User: What surface does this antibody Fv cover on its target, a KTSC domain-containing protein from Aeromonas?

Target: MTTENHIEEQGECLCTLAPAGTAGLEGYVEGEKYQYQRMSHDKHGKPYYRMFPSDEWPDYYETCGVSDFNRHFKAVDKESKA

Starting design: VH: QVQLVQSGAEVKKPGSSVKVSCKASGGDSEIFGNSWVRQAPGQGLEWMGWINEKNGKTNYAQKFQGRVIITADESSNTAYMELNSLKSEDTAVYYCAKMVQTLMYDGDDYHDHFDFIWGQGTMVTVSS VL: DIVLTQTPLSLPVSLGDQASISCRSSQSVLTGKGFTYLHWYLQKPGQSPKLLIYKASNRASGVPDRFSGSGSGTDFTLKISRVEAEDLGVYFCSQWNYSFPETFGAGTKLELK

In silico complex, binder last:
């Protein structure tokens, strides 16, 4: 990939299955909503997600892969940012 | 892995100032914030202040408000802590610590690794 | 400010003993989104602190599984199932729930009898 990494999608997601034991996703709560960003690619050319665990520190994020995001979260308002 | 290297030990007179540097090098990690924490001889850890690495905003412990200035220089990957109007009770080891996240690829998916990485410490001795 | 109270302040042990260290906060460290940013560090003599446990119960990279953290809200525990010589030093809990200041427990010195 030669284009710059960018946000493909962003919005609010619902945690549908607590990611207990999934490294990097410790503490996300089933039934709770979080802001997220889907990023276009990393250095391996694959998309990934930024998860925003705190309303109080809005520029802090944690990351996970597409497989982990789909296992634990469901986008519920991905067009509200616009 | 990110490593933090701090500037060398300093001996200062009361009323003077010290500026300690903390350079991050190595690794492929996202840095979110930098705390400055000191430890007087035989004592516990005392938080001095923090800088948000993403927007440059600072927060200082009330005890140090007006005496401490925390800055970061993105071009040199170095954070600084300046403590003014030094007193003998400011004799301590001064630590920088950075909150970092590392995105790790396991061949199938990505996993994030949290760490709070500390520099080696900088001894500052304040004596007449 | 959130005050962290560690007990005991000194914990003499023999190698191979179990050890348990308590950290109690003056108010809940649970965030509005359900996270607990309570961490444990080990500081060996002459060294900087090193992260052992983050978010109450998660071992940092390279930390042996004889270390475990537990607790929620205001009451947290670090356990060592079998103390080894390399485990000796001072243990600190810390908290930061996105409001300043960050605060630290006074430390627990794990030492040989």
């Amino acid at each position: 990939m030669t284009t710059e990494n960018h946000i493909e999608e962003q919005g609010e997601c619902l945690c549908t299955l607590a990611p207990a034991g999934t490294a990097g996703l410790e503490g996300y709560v089933e039934g709770e909503k979080y802001q997220y960003q889907r990023m276009s690619h990393d250095k391996h050319g694959k998309p990934y997600y930024r998860m925003f665990p705190s309303d109080e520190w809005p520029d802090y994020y944690e990351t996970c892969g597409v497989s982990d995001f789909n296992r634990h979260f469901k986008a519920v308002d991905k067009e509200s940012k616009a | 892995q990110v490593q933090l290297v701090q500037s060398g030990a300093e001996v200062k007179k009361p009323g003077s100032s010290v500026k300690v540097s903390c350079k991050a090098s190595g690794g492929d990690s996202e840095i979110f914030g930098n705390s400055w924490v000191r430890q007087a001889p035989g004592q516990g850890l005392e938080w001095m202040g923090w800088i948000n690495e993403k927007n440059g905003k600072t927060n200082y412990a009330q005890k140090f408000q007006g005496r401490v200035i925390i800055t970061a220089d993105e071009s040199s990957n170095t954070a600084y802590m300046e403590l003014n109007s030094l007193k003998s009770e400011d004799t301590a080891v001064y630590y920088c610590a950075k909150m970092v996240q590392t995105l790790m690829y396991d061949g199938d998916d990505y996993h994030d690794h949290f760490d709070f990485i500390w520099g080696q410490g900088t001894m500052v001795t304040v004596s007449s | 400010d959130i005050v962290l109270t560690q007990t005991p302040l000194s914990l003499p042990v023999s190698l191979g003993d179990q050890a348990s260290i308590s950290c109690r906060s003056s108010q809940s460290v649970l965030t509005g989104k359900g996270f607990t940013y309570l961490h444990w560090y080990l500081q060996k003599p002459g060294q900087s602190p090193k992260l052992l446990i983050y978010k109450a119960s998660n071992r940092a990279s390279g930390v042996p599984d004889r270390f475990s953290g537990s607790g929620s809200g205001t009451d947290f525990t670090l356990k060592i199932s079998r103390v080894e010589a390399e485990d000796l030093g001072v243990y600190f809990c810390s908290q930061w729930n996105y409001s300043f200041p960050e605060t630290f427990g006074a430390g627990t010195k794990l030492e040989l009898k």

Reply: It covers strands, loops and a bit of helix, with aromatic residues such as Trp57, Tyr60 and Tyr61, acidic ones such as Glu26, Glu32 and Glu62, and a loop bearing Lys43 and His44. The structures and binding effects are computed, not measured, and may be mistaken. Antibody residues carry HC or LC for heavy or light chain, unmarked residues are the target's, and numbering is sequential along each chain.

User: What do HC Asn52→Tyr and HC Phe114→Leu do?

Reply: The design ranks about the same, so the start remains the current lead. HC Tyr52 trades a hydrogen bond to Asp59 for packing against Trp57 and Asp59. Either side chain at HC 114 only grazes Tyr60.

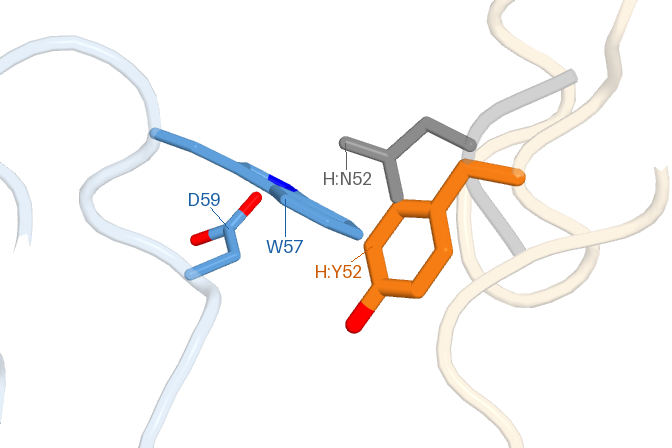
HC Asn52→Tyr beside Trp57 and Asp59, with the old side chain gray, the new one orange and target residues blue. Dashes in these pictures mark polar contacts in a single prediction; the discussion ignores those that don't recur across predictions.

User: And HC Ile31→Ser with HC Asp112→Thr?

Reply: Predicted affinity rises, and both carry forward. HC Thr112 still hydrogen-bonds to Thr63, and HC Gln101 gains bonds to the backbone of Tyr61 and Thr63. Removing a negative charge may suit this acidic surface. HC 31 has no lasting contact either way, but the two effects cannot be separated.

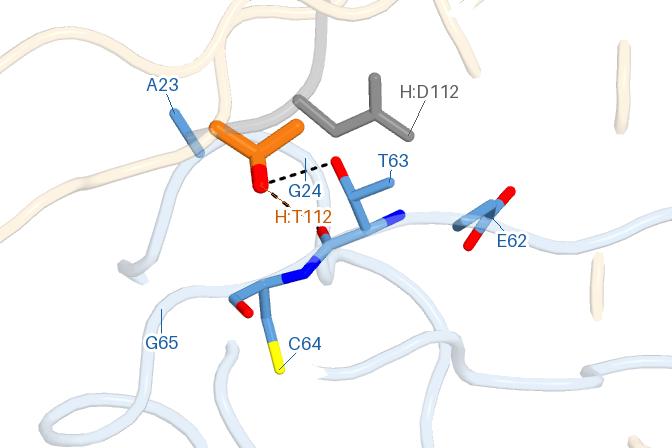
HC Asp112→Thr near Gly24, Glu62 and Thr63.

User: How about HC Lys54→Met, HC Lys57→Glu and LC Lys55→Arg?

Reply: Together they score below the current lead. Both HC positions lose faint contacts. LC Arg55 keeps the Glu62 salt bridge but stops packing against Glu26, which also loses its hydrogen bond from LC Tyr54. That disturbance may contribute.

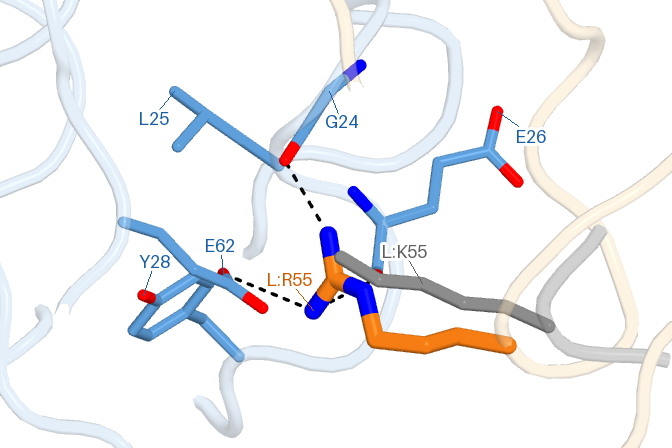
LC Lys55→Arg near Gly24, Glu26 and Glu62.

User: What does LC Asn58→Asp do alone?

Reply: It is predicted to be deleterious. The asparagine rests against Glu26, and aspartate puts a negative charge in the same place, so repulsion is the likely cause.

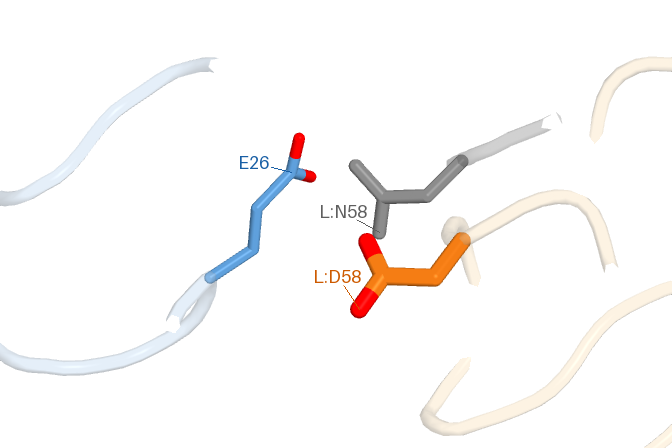
LC Asn58→Asp beside Glu26.

User: What about LC Phe35→Tyr, LC Asn58→Trp and LC Tyr98→Ile?

Reply: The combination is predicted to be neutral and is not kept. LC Tyr35 leaves Gly27, Tyr28 and Tyr34 and hydrogen-bonds to Tyr60 and Glu62. LC Trp58 still lies against Glu26, while LC Ile98 retains Tyr60 but loses Ser54 and Trp57. Gains and losses may cancel.

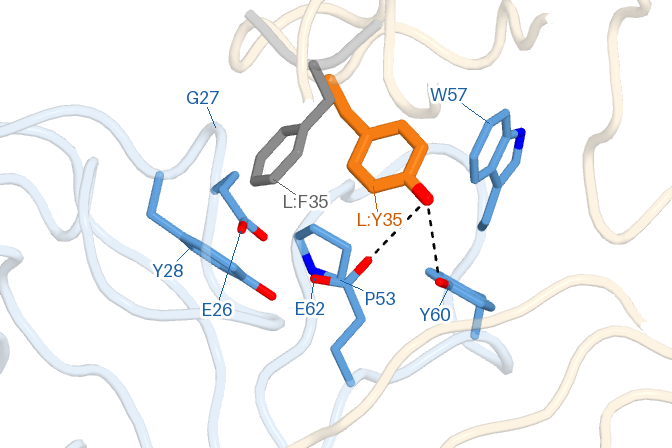
LC Phe35→Tyr among Tyr28, Pro53, Tyr60 and Glu62.

User: And HC Asp28→Ser, HC Lys54→Trp and LC Tyr37→Val?

Reply: They score level with the current lead, which stays. HC Ser28 loses the Lys43 salt bridge, HC Trp54 finds no stable partner, and LC Val37 gives up Tyr60 and Glu62. The contacts don't explain why these losses are tolerated.

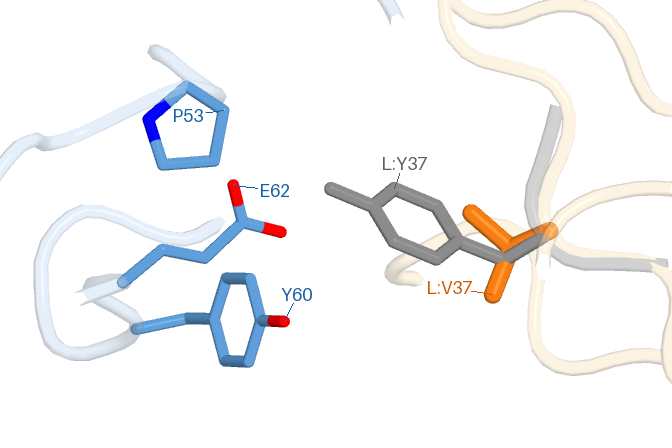
LC Tyr37→Val near Pro53, Tyr60 and Glu62.

User: How do HC Phe32→Trp and LC Asn58→Ser fare?

Reply: Predicted affinity holds steady, and neither is adopted. In CDR-H1, the larger ring extends from Tyr60 to Trp57, Asp59 and Tyr61, while LC Ser58 stays against Glu26. Losses elsewhere, including the salt bridge from LC Lys33 to Asp55, may offset the added packing.

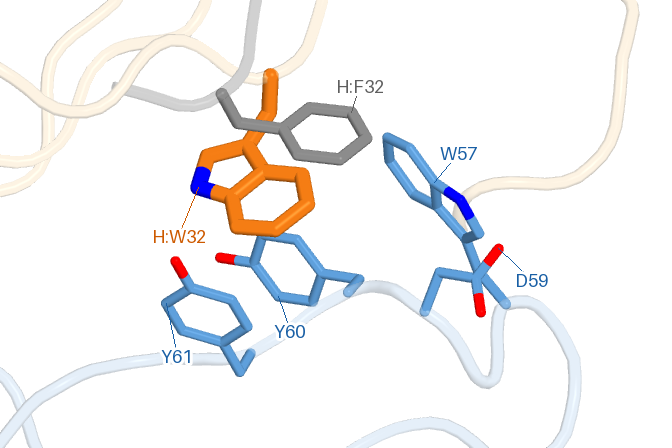
HC Phe32→Trp with Trp57, Asp59, Tyr60 and Tyr61.

User: What of LC Asn58→Tyr with LC Tyr98→His?

Reply: This design ranks alongside the current lead without replacing it. LC Tyr58 maintains the Glu26 contact. LC His98 keeps Ser54 and Trp57, exchanging Tyr60 packing for a hydrogen bond to Ser54.

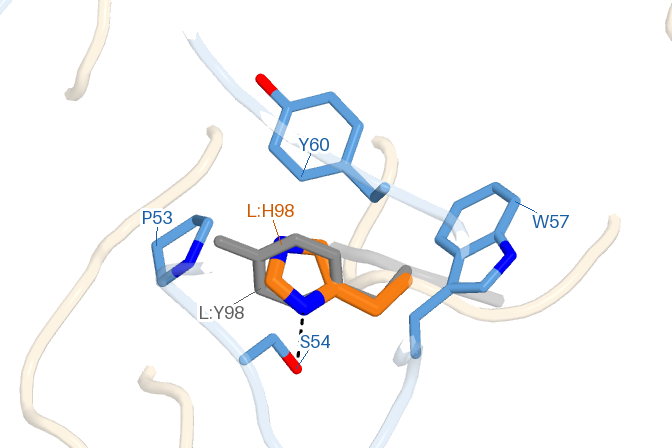
LC Tyr98→His near Ser54, Trp57 and Tyr60.

User: And HC Leu103→Pro?

Reply: It ranks better and becomes the current lead. The leucine lies against Tyr48 and Thr63, whereas proline makes no persistent contact. The pose shifts, bringing HC Tyr105 against Lys43 and His44, and HC Tyr110 against Tyr48. Proline restricts the backbone, so it may help by shaping CDR-H3.

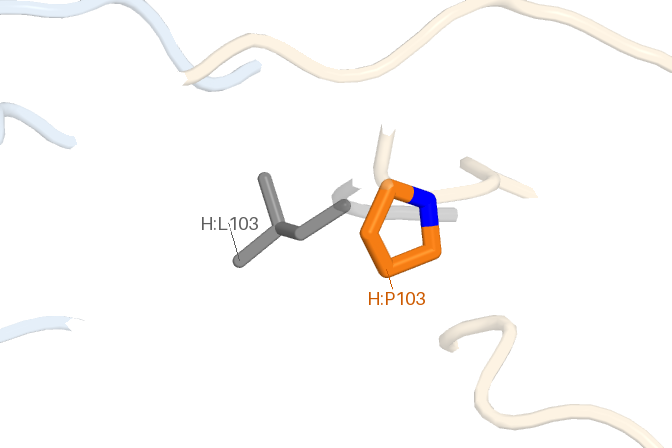
HC Leu103→Pro, with the old binder laid onto the new pose.

User: What happens with HC Tyr105→Gly, HC Asp108→Tyr and LC Asn58→Arg?

Reply: Predicted affinity falls. Glycine removes the packing against Asp42, Lys43 and His44, and HC 108 only brushes Lys46 either way. LC Arg58 gains a salt bridge to Glu62, but LC Tyr54 and LC Lys55 lose hydrogen bonds to Glu26. Either region could be responsible.

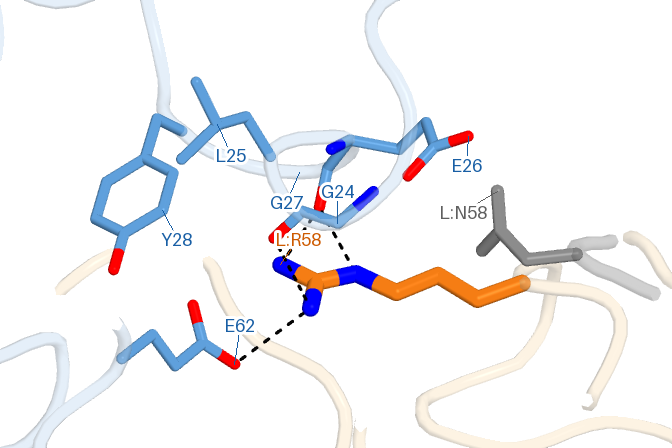
LC Asn58→Arg near Gly24, Glu26 and Glu62.

User: Suppose HC Asp108→Tyr comes with LC Tyr54→Lys?

Reply: That pair ranks worse. At framework position LC 54, a salt bridge to Glu26 replaces the ring's packing and hydrogen bond, possibly a poor trade. HC Tyr108 hardly reaches Lys46, but it appears in two lower-ranking designs and could share the blame.

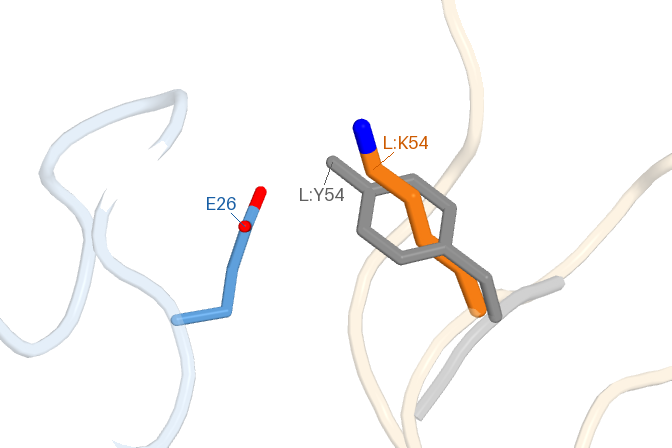
LC Tyr54→Lys beside Glu26.

User: How about HC Phe32→Lys, HC His111→Lys and LC Lys33→Tyr?

Reply: The set is predicted to be deleterious. HC Lys32 loses packing against Trp57 and Tyr61. HC Lys111 leaves Ala23 for a salt bridge with Asp68, but approaches the positive Arg71. LC Tyr33 forfeits salt bridges to Glu32 and Asp55. Each is a plausible cost.

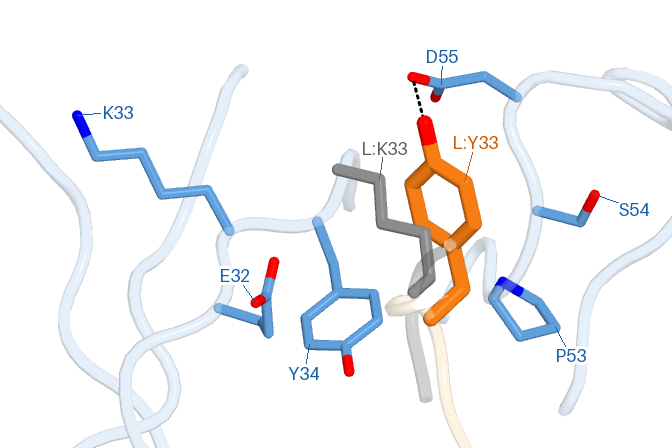
LC Lys33→Tyr near Glu32, Tyr34 and Asp55.

User: And HC Tyr105→Trp, LC Tyr37→Trp and LC Tyr98→Gly?

Reply: This design scores above the current lead, and all three carry forward. LC Trp37 packs against Pro53 and Tyr60, where tyrosine only skims Pro53. HC Trp105 keeps Lys43 and His44 but not Asp42, and LC Gly98 largely releases Trp57. Fuller packing at LC 37 may explain the gain, though no design isolates it.

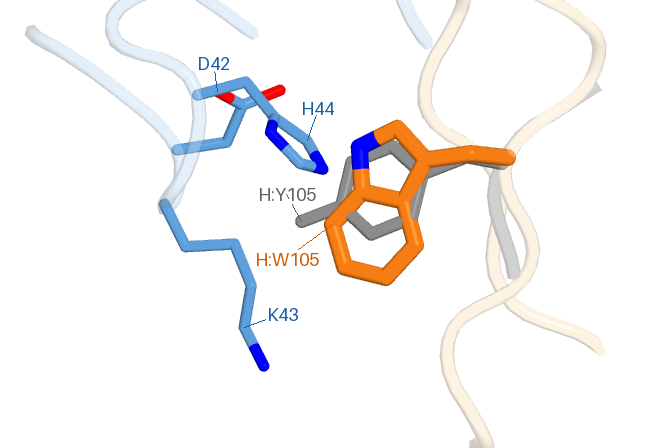
HC Tyr105→Trp beside Asp42, Lys43 and His44.

User: What do LC Thr31→Pro and LC Phe100→Tyr do?

Reply: They rank worse. Before and after, LC 31 grazes Glu56 and LC 100 has no regular contact. The effect may be indirect, since LC Lys33 loses its Glu32 salt bridge and LC Trp37 loses Pro53.

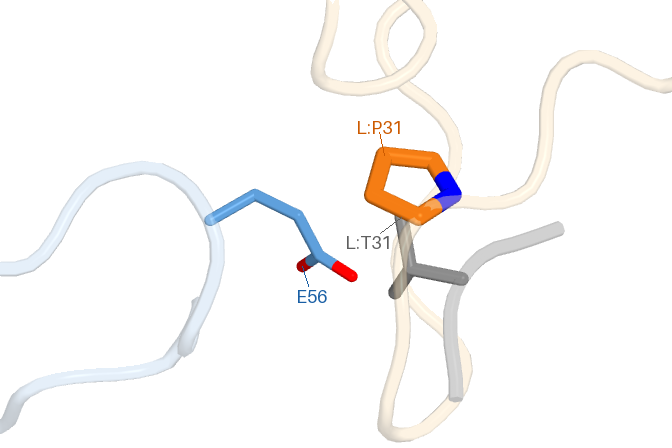
LC Thr31→Pro near Glu56.

User: What about HC Phe32→Tyr alone?

Reply: Predicted affinity falls. The ring keeps Trp57 and Tyr60, but exchanges packing against Asp59 and Tyr61 for a hydrogen bond to the Tyr61 backbone. Tryptophan is tolerated here in an earlier pair, so the hydroxyl seems a likelier problem than size.

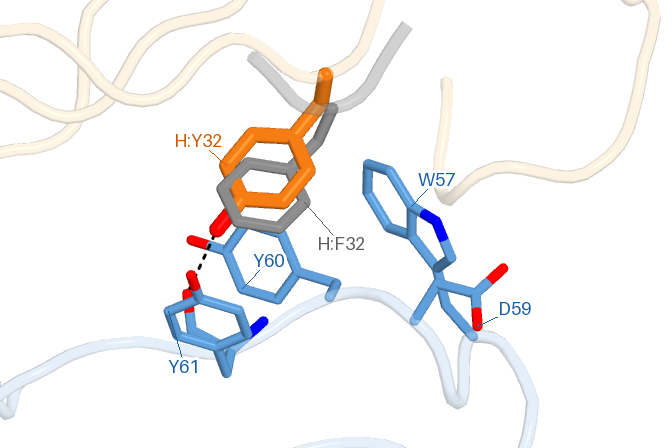
HC Phe32→Tyr with Trp57, Asp59, Tyr60 and Tyr61.

User: And HC Trp105→Asp with HC Tyr110→Phe?

Reply: The pair is predicted to be neutral, leaving the current lead in place. HC Phe110 preserves the packing against Tyr48 and Thr63 and the backbone bond to Gly65, suggesting the hydroxyl is dispensable. HC Asp105 loses Lys43 and His44, so that packing may matter little.

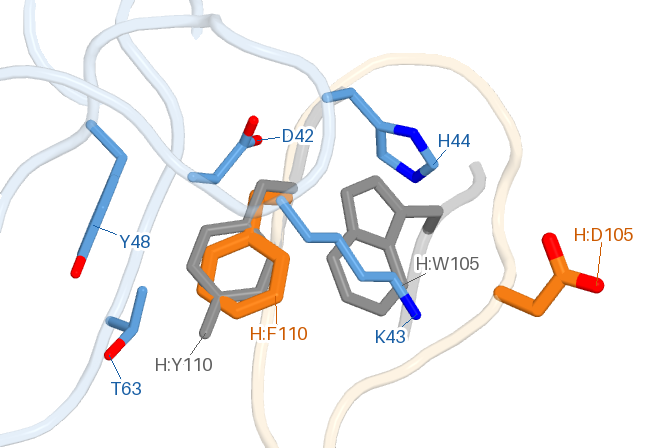
HC Tyr110→Phe and HC Trp105→Asp with Lys43, His44, Tyr48 and Thr63.

User: How does LC Phe35→Tyr fare by itself?

Reply: It scores below the current lead. Tyrosine gains a hydrogen bond to Glu62 but leaves Tyr28 and Tyr34, while LC Lys33 loses its Glu32 salt bridge. The hydroxyl may draw the ring out of place. The same substitution appears in an earlier neutral combination, so its cost may depend on context.

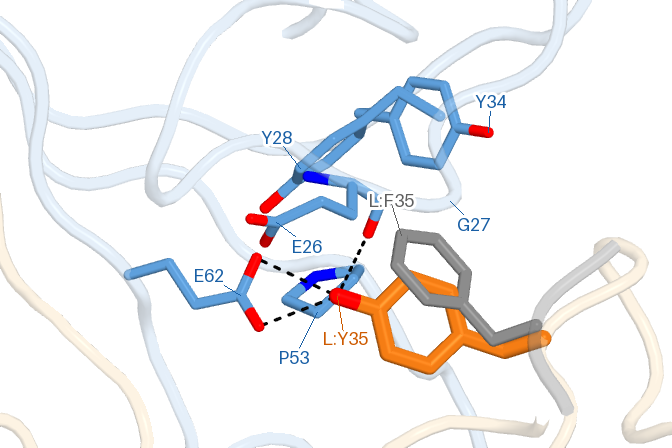
LC Phe35→Tyr among Tyr28, Tyr34, Pro53 and Glu62.

User: Which design is best overall?

Reply: The one carrying HC Ile31→Ser, HC Leu103→Pro, HC Tyr105→Trp, HC Asp112→Thr, LC Tyr37→Trp and LC Tyr98→Gly. It ranks far better than the start, and its interface is predicted with moderate confidence.

Final design: VH: QVQLVQSGAEVKKPGSSVKVSCKASGGDSESFGNSWVRQAPGQGLEWMGWINEKNGKTNYAQKFQGRVIITADESSNTAYMELNSLKSEDTAVYYCAKMVQTPMWDGDDYHTHFDFIWGQGTMVTVSS VL: DIVLTQTPLSLPVSLGDQASISCRSSQSVLTGKGFTWLHWYLQKPGQSPKLLIYKASNRASGVPDRFSGSGSGTDFTLKISRVEAEDLGVYFCSQWNGSFPETFGAGTKLELK

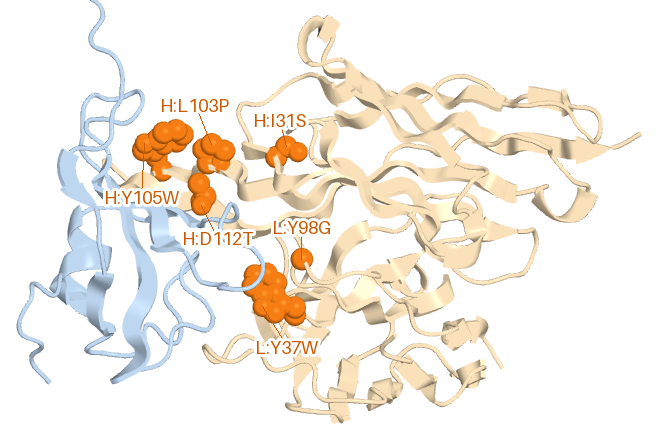
The final complex, with the target pale blue, the binder pale orange and side chains that differ from the start as orange spheres.

User: What does this target want from a binder?

Reply: The predictions favor aromatic packing: phenylalanine at HC 32 against Trp57, Tyr60 and Tyr61, phenylalanine at LC 35 against Tyr28, Tyr34 and Pro53, and tyrosine or phenylalanine at HC 110 against Tyr48. They also favor proline at HC 103, the only gain traced to a single substitution. Threonine at HC 112 and tryptophan at LC 37 have support only in combinations.

Facing the acidic Glu26, Glu32 and Glu62, they favor keeping LC Lys33, LC Tyr54 and LC Lys55, also on evidence from combinations. HC 105 and LC 98 seem more permissive, and LC 58 accepts varied uncharged residues. They argue against an acid at LC 58, and against adding a hydroxyl at HC 32 or LC 35, where a new hydrogen bond comes at the expense of packing.